Designing a minibinder against a DUF3622 domain-containing protein

How do you get a small helical protein to grip a surface crowded with arginine and lysine? That is the problem posed by this site on a DUF3622 domain-containing protein from Gammaproteobacteria. Its long, flexible, positively charged side chains are comfortable in water, and they lie among exposed strand backbone and scattered nonpolar groups. A binder has to make up for the water it strips from the polar parts of that surface.

The target sequence: MAKFDYRIVEKRNAWAAEITRQVTSRRTVVSKRQLGFESEAEAVEWAQKELVEFAKTQAVRNDRKSEQRTEKEEMIARKKEKSAAQKAEYEAARDAANDEDEYDYDEE

The starting design, a 69-residue minibinder: SMFERLMKILKRKISYLKSLAKKLGNEDMEDVVDDFEDQAPEIKSEDQVLNLIEVVDEHIEVYEEILAQ

Co-folded model of the target and the binder:
């Protein structure tokens, strides 16, 4: 089932074109409705051109979202690496201190 | 003017729909809100504002129905 599609609706004295988008597995909604076409052919022509523009706009959004996810993943990875480095540094300092006081460790 | 009042109403409805889309956590529904936000600056007439308000109202009903499940 296509993500974007169009449909033509005849109203009393005119034609309308609707650009549709699937938002769930069972739900398709109208993203844009253009009224006032004099003929079905004019409505179809507009809808076909507009559908191309909607797909282009969505592709730009998807690219931006993909870039943001990559940047977020890199930031999370750097924070995890930094946290692991801080933990390792703390453990190394703790271990070094314990080695210095090895024979006094079980103090009362 | 009536146009300015209708545009204010439209912008409030789009903002509300955006909040519903966020509660649902659905990226496609958020993208629909983006579609409306892209269309709003292009409006030149009261008839165009009323048309978009009608479309947005249809979505509010759908999004609220899904939230109520």
């Amino acid at each position: 089932m296509a993500k974007f599609d169009y449909r033509i609706v005849e109203k009393r004295n005119a034609w309308a074109a609707e650009i549709t988008r699937q938002v769930t597995s069972r739900r398709t909604v109208v993203s844009k409705r253009q009224l006032g076409f004099e003929s079905e052919a004019e409505a179809v022509e507009w809808a076909q051109k507009e559908l191309v523009e909607f797909a282009k706009t969505q592709a730009v959004r998807n690219d931006r979202k993909s870039e943001q996810r990559t940047e977020k993943e890199e930031m999370i990875a750097r924070k995890k690496e930094k946290s692991a480095a801080q933990k390792a540094e703390y453990e190394a300092a703790r271990d070094a201190a314990n080695d210095e006081d090895e024979y006094d460790y079980d103090e009362e | 003017s009536m146009f300015e009042r209708l545009m204010k109403i439209l912008k409030r409805k789009i903002s509300y729909l955006k909040s519903l889309a966020k509660k649902l956590g659905n990226e496609d529904m958020e993208d629909v809100v983006d579609d409306f936000e892209d269309q709003a600056p292009e409006i030149k007439s009261e008839d165009q504002v009323l048309n978009l308000i009608e479309v947005v109202d249809e979505h509010i009903e759908v999004y609220e129905e899904i939230l109520a499940q």

Nothing here has been assayed, and all structures and effects on binding are a model's predictions. In the starting complex, the binder's second helix lays several aspartates against the target's strands and a neighbouring helix, while its third helix runs along the strands. Each mutant is made from the best design so far, the incumbent, and compared with it.

The first mutant has histidine in place of Glu27 and proline in place of Asp31, both in helix 2, and is predicted to bind much worse. Asp31 forms salt bridges with target Arg21 and Lys65 and a hydrogen bond with Gln58, whereas proline only grazes the target. Nearby binder residues also let go of target Val23. Glu27 has little contact to lose, so the lost Asp31 carboxylate and proline's tendency to break helices are plausible causes, though the two replacements are not separated.

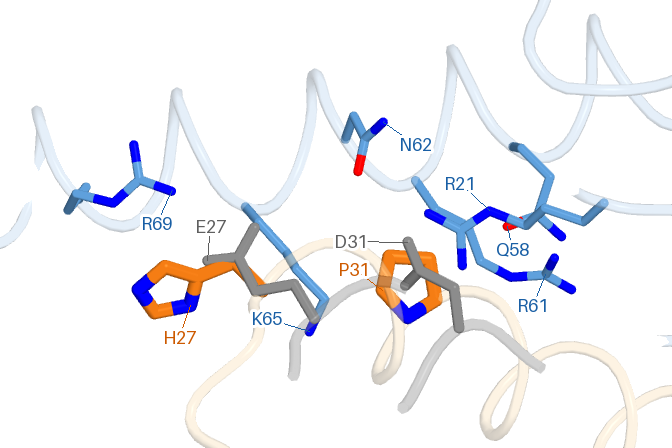
Proline for Asp31 and histidine for Glu27, with old side chains gray, new ones orange, and target residues, including Arg21, Gln58 and Lys65, blue. Dashes in these pictures mark polar contacts in a single prediction; some don't hold up in repeat predictions, and the text doesn't count them.

With asparagine in place of Asp31, predicted affinity decreases. The amide hydrogen bonds to target Asn62 and Lys65 and rests against Arg61, but it cannot form salt bridges. The binder shifts and again loses its contacts with target Val23. Since asparagine is nearly the same shape as aspartate, charge appears to matter here.

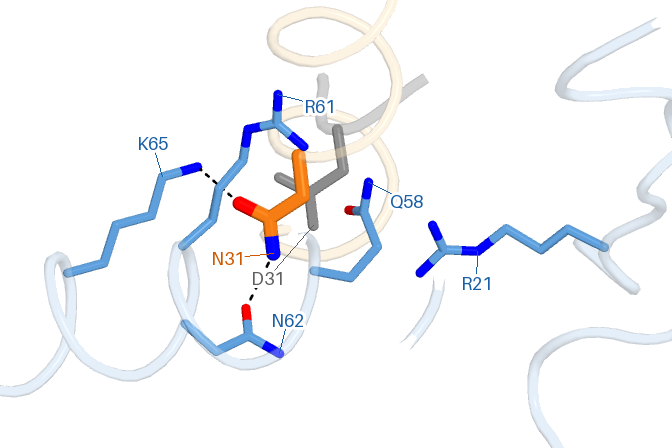
Asparagine for Asp31, among target Arg21, Gln58, Arg61, Asn62 and Lys65.

Leucine in place of Glu54, in helix 3, is predicted to be deleterious. Glutamate pairs with target Arg33, while leucine finds no lasting partner. The replacement seems to give up a useful charge pair without burying any nonpolar surface in return.

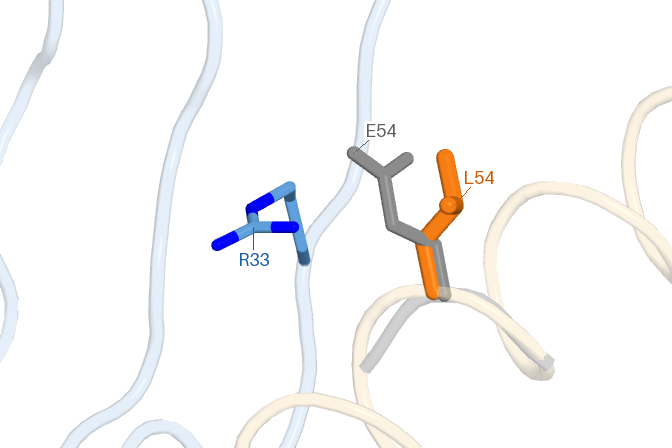
Leucine for Glu54, with target Arg33.

Valine in place of Asp28, together with asparagine in place of Asp35, is predicted to weaken binding. Val28 lies against target Arg21 and Val23 but loses the salt bridge to Lys3. Asn35 still touches target Phe54, without the aspartate's links to Arg21, Arg61 and Ser31. Helix 2 sheds negative charge at both positions, and either or both could be responsible.

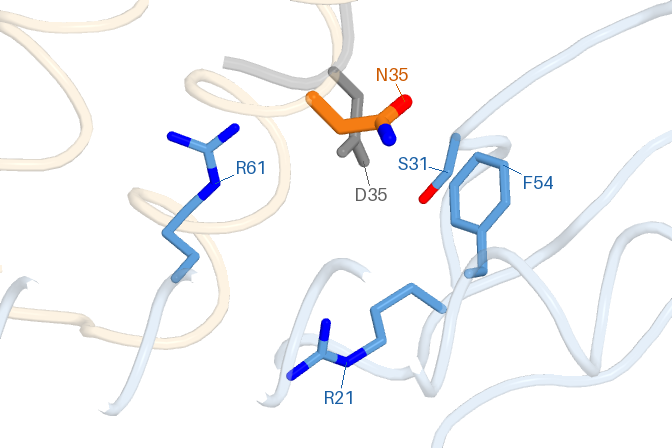
Asparagine for Asp35, with target Arg21, Ser31, Phe54 and Arg61.

Aspartate in place of Glu27 is predicted to be neutral, so the starting design remains the incumbent. Glutamate only brushes target Lys65 and Arg69, and aspartate brushes Lys65. Shortening a peripheral side chain while keeping its charge apparently changes little.

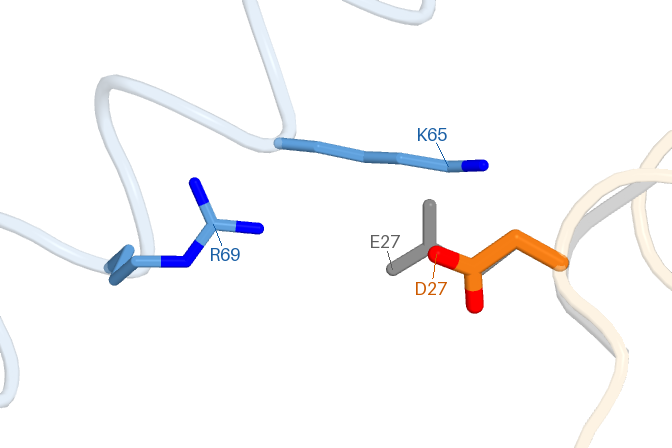
Aspartate for Glu27, with target Lys65 and Arg69.

The modelled interaction gets weaker with lysine in place of Asp35. Lysine keeps contact with target Phe54 and hydrogen bonds to Thr57, but the salt bridges from this position to Arg21 and Arg61 are gone. Its positive charge now sits close to target Arg61, and that repulsion probably adds to the cost, even as binder Asp28 picks up target Arg21.

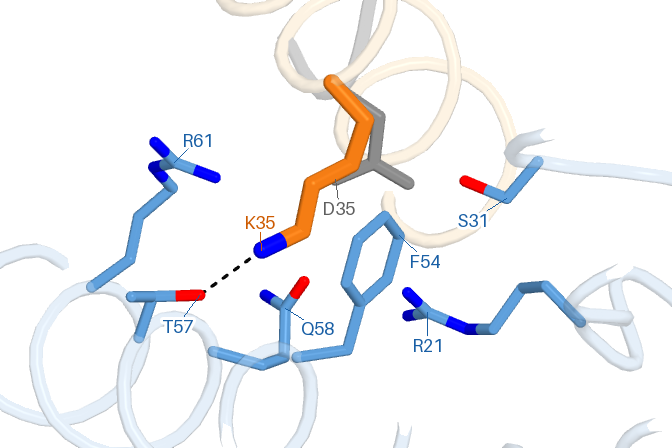
Lysine for Asp35, with target residues including Arg21, Phe54, Thr57 and Arg61.

A mutant with alanine in place of Ser15 and leucine in place of Lys23 leaves predicted affinity about the same and is not kept. Both positions are in helix 1, and neither has a stable contact with the target before or after, which fits the lack of effect.

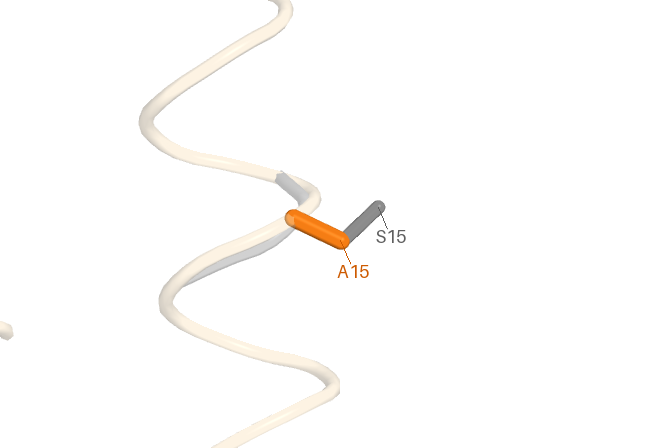
Alanine for Ser15, with no target residue near enough to draw.

Methionine in place of Phe36, in helix 2, is predicted to bind worse. The phenyl ring lies against target Ser31, and methionine does not hold that contact. Binder Asp35 loses its hold on the same serine. A rigid, flat ring may support this part of the interface better than a flexible chain does.

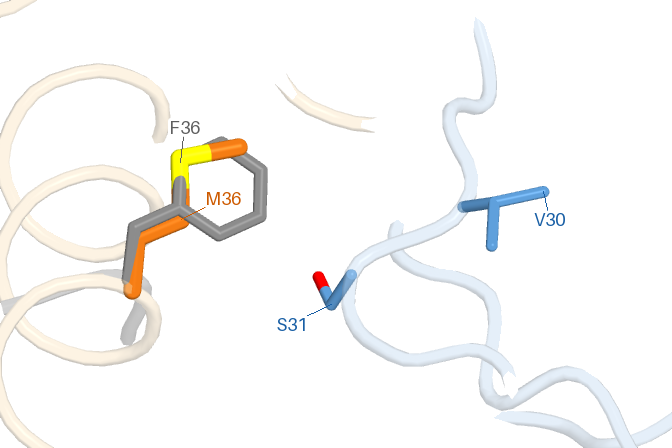
Methionine for Phe36, with target Val30 and Ser31.

Predicted affinity decreases with serine in place of Gln39, further along helix 2. Glutamine reaches across to hydrogen bond with the backbone of target Ser31 and lie against Lys32. Serine is also polar but makes neither contact, presumably because it is too short to span the gap.

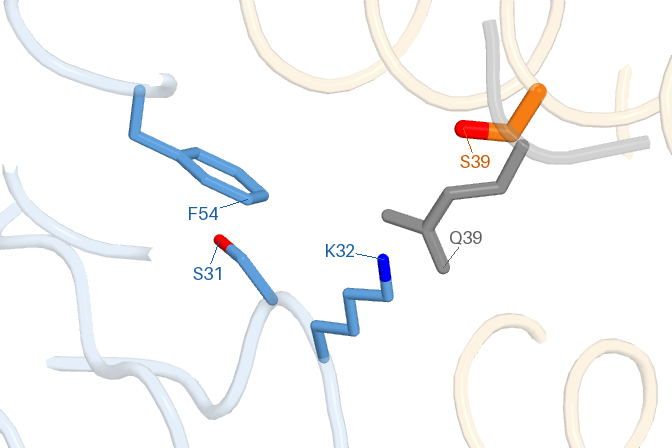
Serine for Gln39, with target Ser31, Lys32 and Phe54.

Tyrosine in place of Glu27, combined with alanine in place of Ile66 in helix 3, is predicted to be deleterious. The original residues make only glancing contacts, Glu27 with target Lys65 and Arg69 and Ile66 with target Arg27, and neither new one engages the target. Such small losses do not readily explain the result.

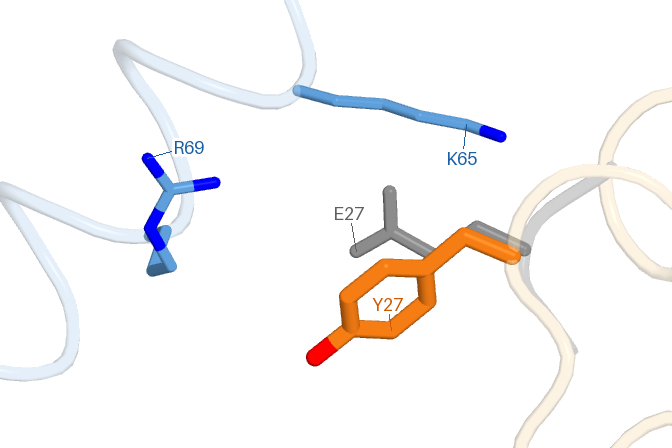
Tyrosine for Glu27, with target Lys65 and Arg69.

Tyrosine in place of Asn26, combined with glutamate in place of Ile66, is predicted to be neutral and is not carried forward. In the loop before helix 2, a hydrogen bond to the backbone of target Val23 gives way to packing against Thr24. Glu66 meanwhile gains a salt bridge to target Arg27. A gain and a loss may cancel, or both may be small.

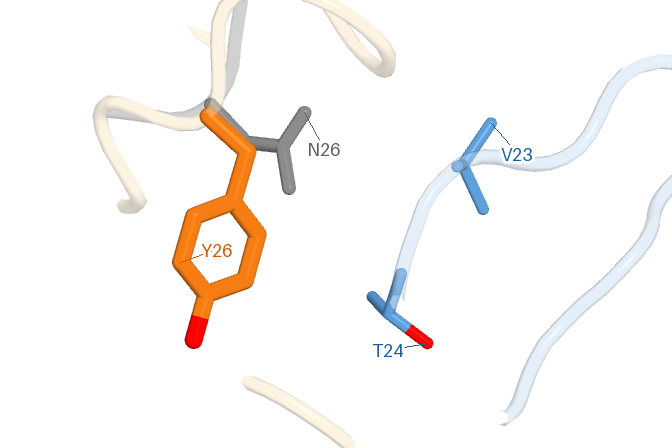
Tyrosine for Asn26, with target Val23 and Thr24.

With tryptophan in place of Asn51, in helix 3, the modelled interaction gets weaker. Both side chains touch target Leu35, but only asparagine hydrogen bonds to the backbone of target Arg33. Backbone groups offer partners in fixed positions, and a larger ring seems a poor trade for a small amide that meets one.

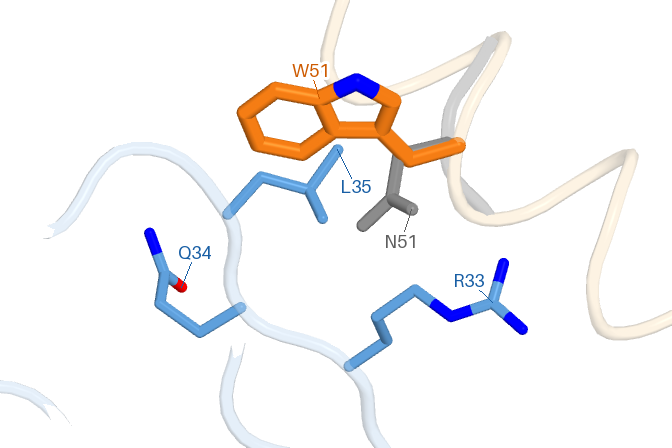
Tryptophan for Asn51, with target Arg33, Gln34 and Leu35.

Threonine in place of Asp31 plus tryptophan in place of Asp35 is predicted to weaken binding greatly. The binder can no longer be placed reliably, so its new contacts cannot be interpreted. The mutant removes the carboxylates that pair with target Arg21 and adds a bulky ring, any of which might contribute.

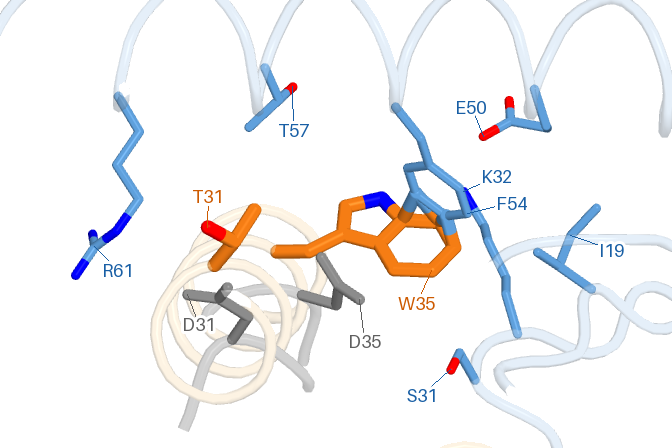
Tryptophan for Asp35 and threonine for Asp31, with target residues including Ser31, Phe54 and Arg61.

Phenylalanine in place of Asp31 plus valine in place of Gln39 is predicted to be strongly deleterious. Here too the modelled arrangement is too uncertain to read. Neither nonpolar side chain could reproduce the salt bridges of Asp31 or the hydrogen bond of Gln39, which is a reasonable guess at the cause.

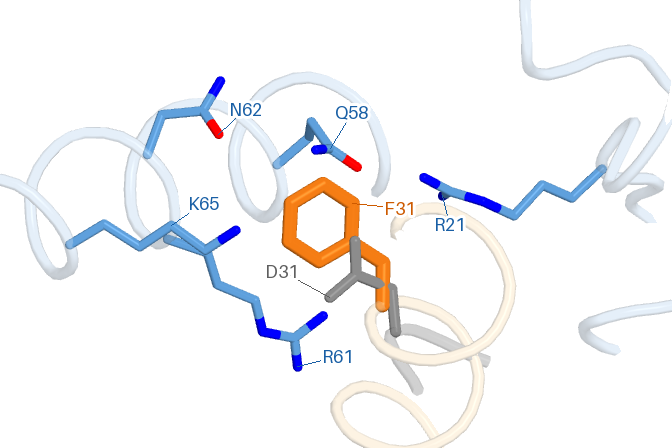
Phenylalanine for Asp31, with target Arg21, Gln58, Arg61, Asn62 and Lys65.

With asparagine in place of Asp35 and serine in place of Asn51, predicted affinity decreases sharply. Asn35 retains only the contact with target Phe54. Ser51 hardly reaches target Arg33 and Leu35, and the backbone hydrogen bond is lost. Giving up polar contacts on both interface helices at once may explain the size of the drop, which comes despite new contacts with target Arg21 elsewhere.

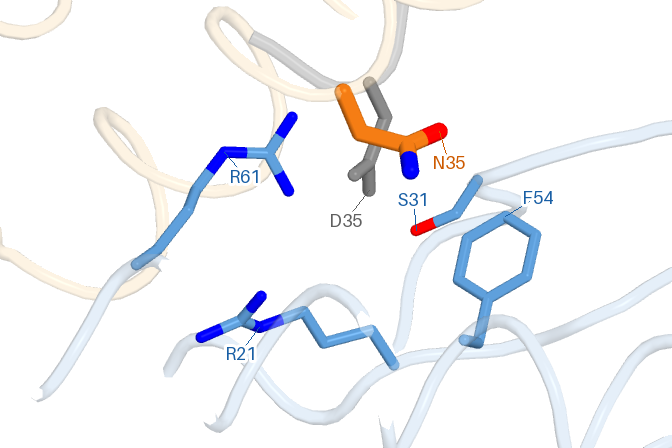
Asparagine for Asp35, shown with target Arg21, Ser31, Phe54 and Arg61.

Tyrosine in place of Gln39 is predicted to bind about as well as the incumbent, which is still the starting design. The hydrogen bond to the backbone of target Ser31 disappears, but the ring keeps the contact with Lys32. Serine loses both and is predicted to be deleterious, so reaching that lysine may matter more than the hydrogen bond. New salt bridges from binder Asp28 and Asp34 could also be compensating.

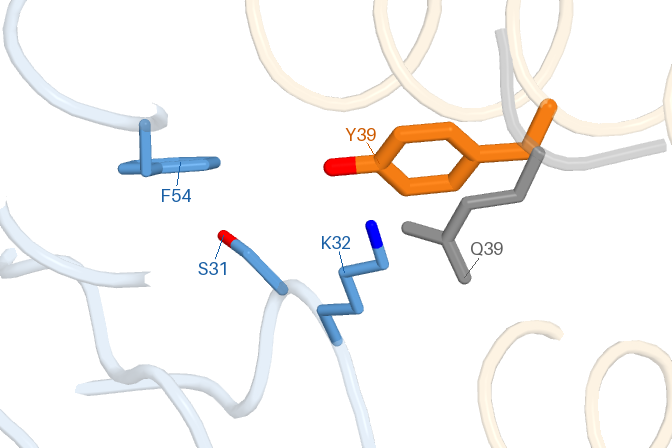
Tyrosine for Gln39, with target Ser31, Lys32 and Phe54.

Alanine in place of both Val32 and Asp35 is predicted to be beneficial, and this mutant becomes the incumbent. Val32 only skims several target residues, whereas Ala32 settles against target Arg21. Ala35 keeps the contact with target Phe54 while giving up the aspartate's salt bridges and hydrogen bond. Elsewhere, binder Asp31 loses its bridge to target Arg21, binder Asp34 gains one to target Lys65, and binder Val62 meets target Val29.

Evidently position 35 need not be acidic in the model. Smaller side chains may let helix 2 seat more comfortably, and alanine both favors helices and avoids the cost of burying a polar group beside a phenyl ring. That would fit the poor showing of the mutants carrying asparagine, lysine or tryptophan here. Neither alanine is tested alone, so the credit belongs to the pair.

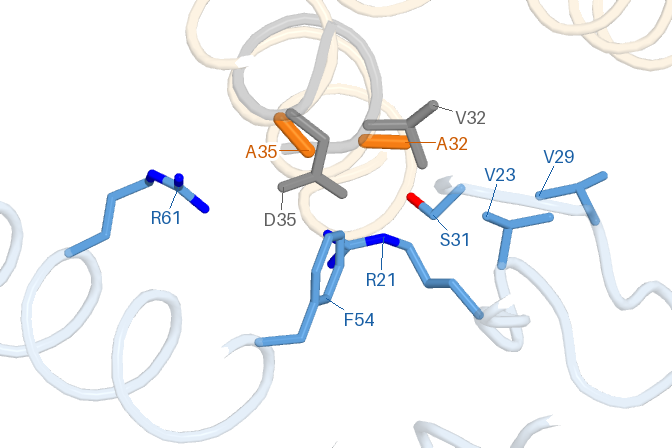
Alanines for Val32 and Asp35, with target Arg21, Val23, Val29, Ser31, Phe54 and Arg61.

On that background, asparagine in place of His59 is predicted to strengthen binding, and it joins the two alanines in the incumbent. At this helix 3 position, both residues lie against target Val29 and hydrogen bond to the backbone of Val30. The visible difference is that binder Ile66 now rests on target Arg27. The smaller amide may allow a closer fit, but the contacts at position 59 do not themselves explain the gain.

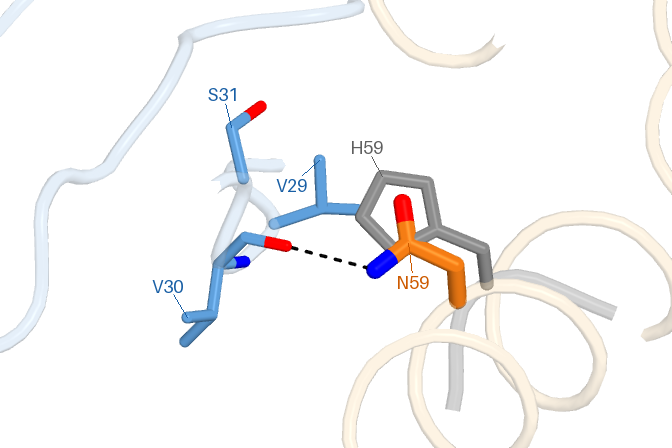
Asparagine for His59, with target Val29, Val30 and Ser31.

Tyrosine in place of Asp28, with tryptophan in place of Asp34, leaves the modelled interaction about as strong as before and is not adopted. Tyr28 trades the salt bridge with target Lys3 for contact with Met1 and Ala2, including a hydrogen bond to the Met1 backbone. Trp34 lies against target Thr57 and Arg61 and gives up the bridge to Lys65. Other charges change partners: binder Glu27 takes up target Lys65, and binder Asp31 pairs with target Arg61 as binder Asp38 releases it. The new contacts appear roughly to balance those lost.

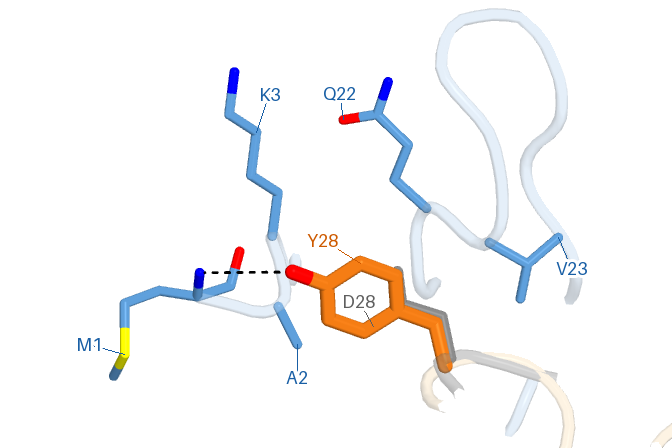
Tyrosine for Asp28, with target Met1, Ala2, Lys3, Gln22 and Val23.

The best design overall therefore has alanine in place of Val32, alanine in place of Asp35 and asparagine in place of His59. It is predicted to bind far better than the starting design, and its interface is modelled with confidence.

Its sequence: SMFERLMKILKRKISYLKSLAKKLGNEDMEDAVDAFEDQAPEIKSEDQVLNLIEVVDENIEVYEEILAQ

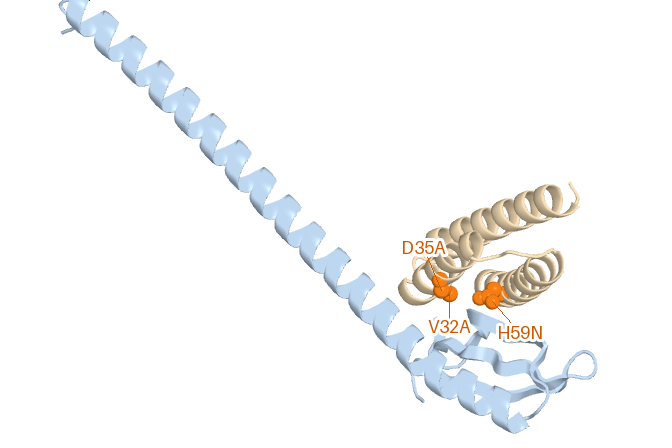
The whole final complex, with the target pale blue, the binder pale orange and the side chains that differ from the start as orange spheres.

For this target, the predictions favor acidic side chains facing the basic residues, with small ones in the middle of helix 2. The best-supported acids are binder Asp31, which meets target Lys65 and Gln58, and binder Glu54, which in the final complex pairs with target Lys11, Arg12 and Arg33. Binder Asp28, Asp34, Asp38, Glu58 and Glu65 extend the charge pairing, although the first two can jointly become aromatic at little predicted cost. Binder positions 32 and 35 do best as a pair of alanines against target Arg21 and Phe54.

Along the target's strands, the predictions favor compact amides at binder positions 51 and 59 that hydrogen bond to backbone, a phenyl ring at 36, and a side chain at 39 long enough to reach target Lys32, such as glutamine or tyrosine. They argue against removing the charge at 31 or 54, placing proline within helix 2, putting a positive or bulky residue at 35, and exchanging the backbone hydrogen bond at 51 for size alone.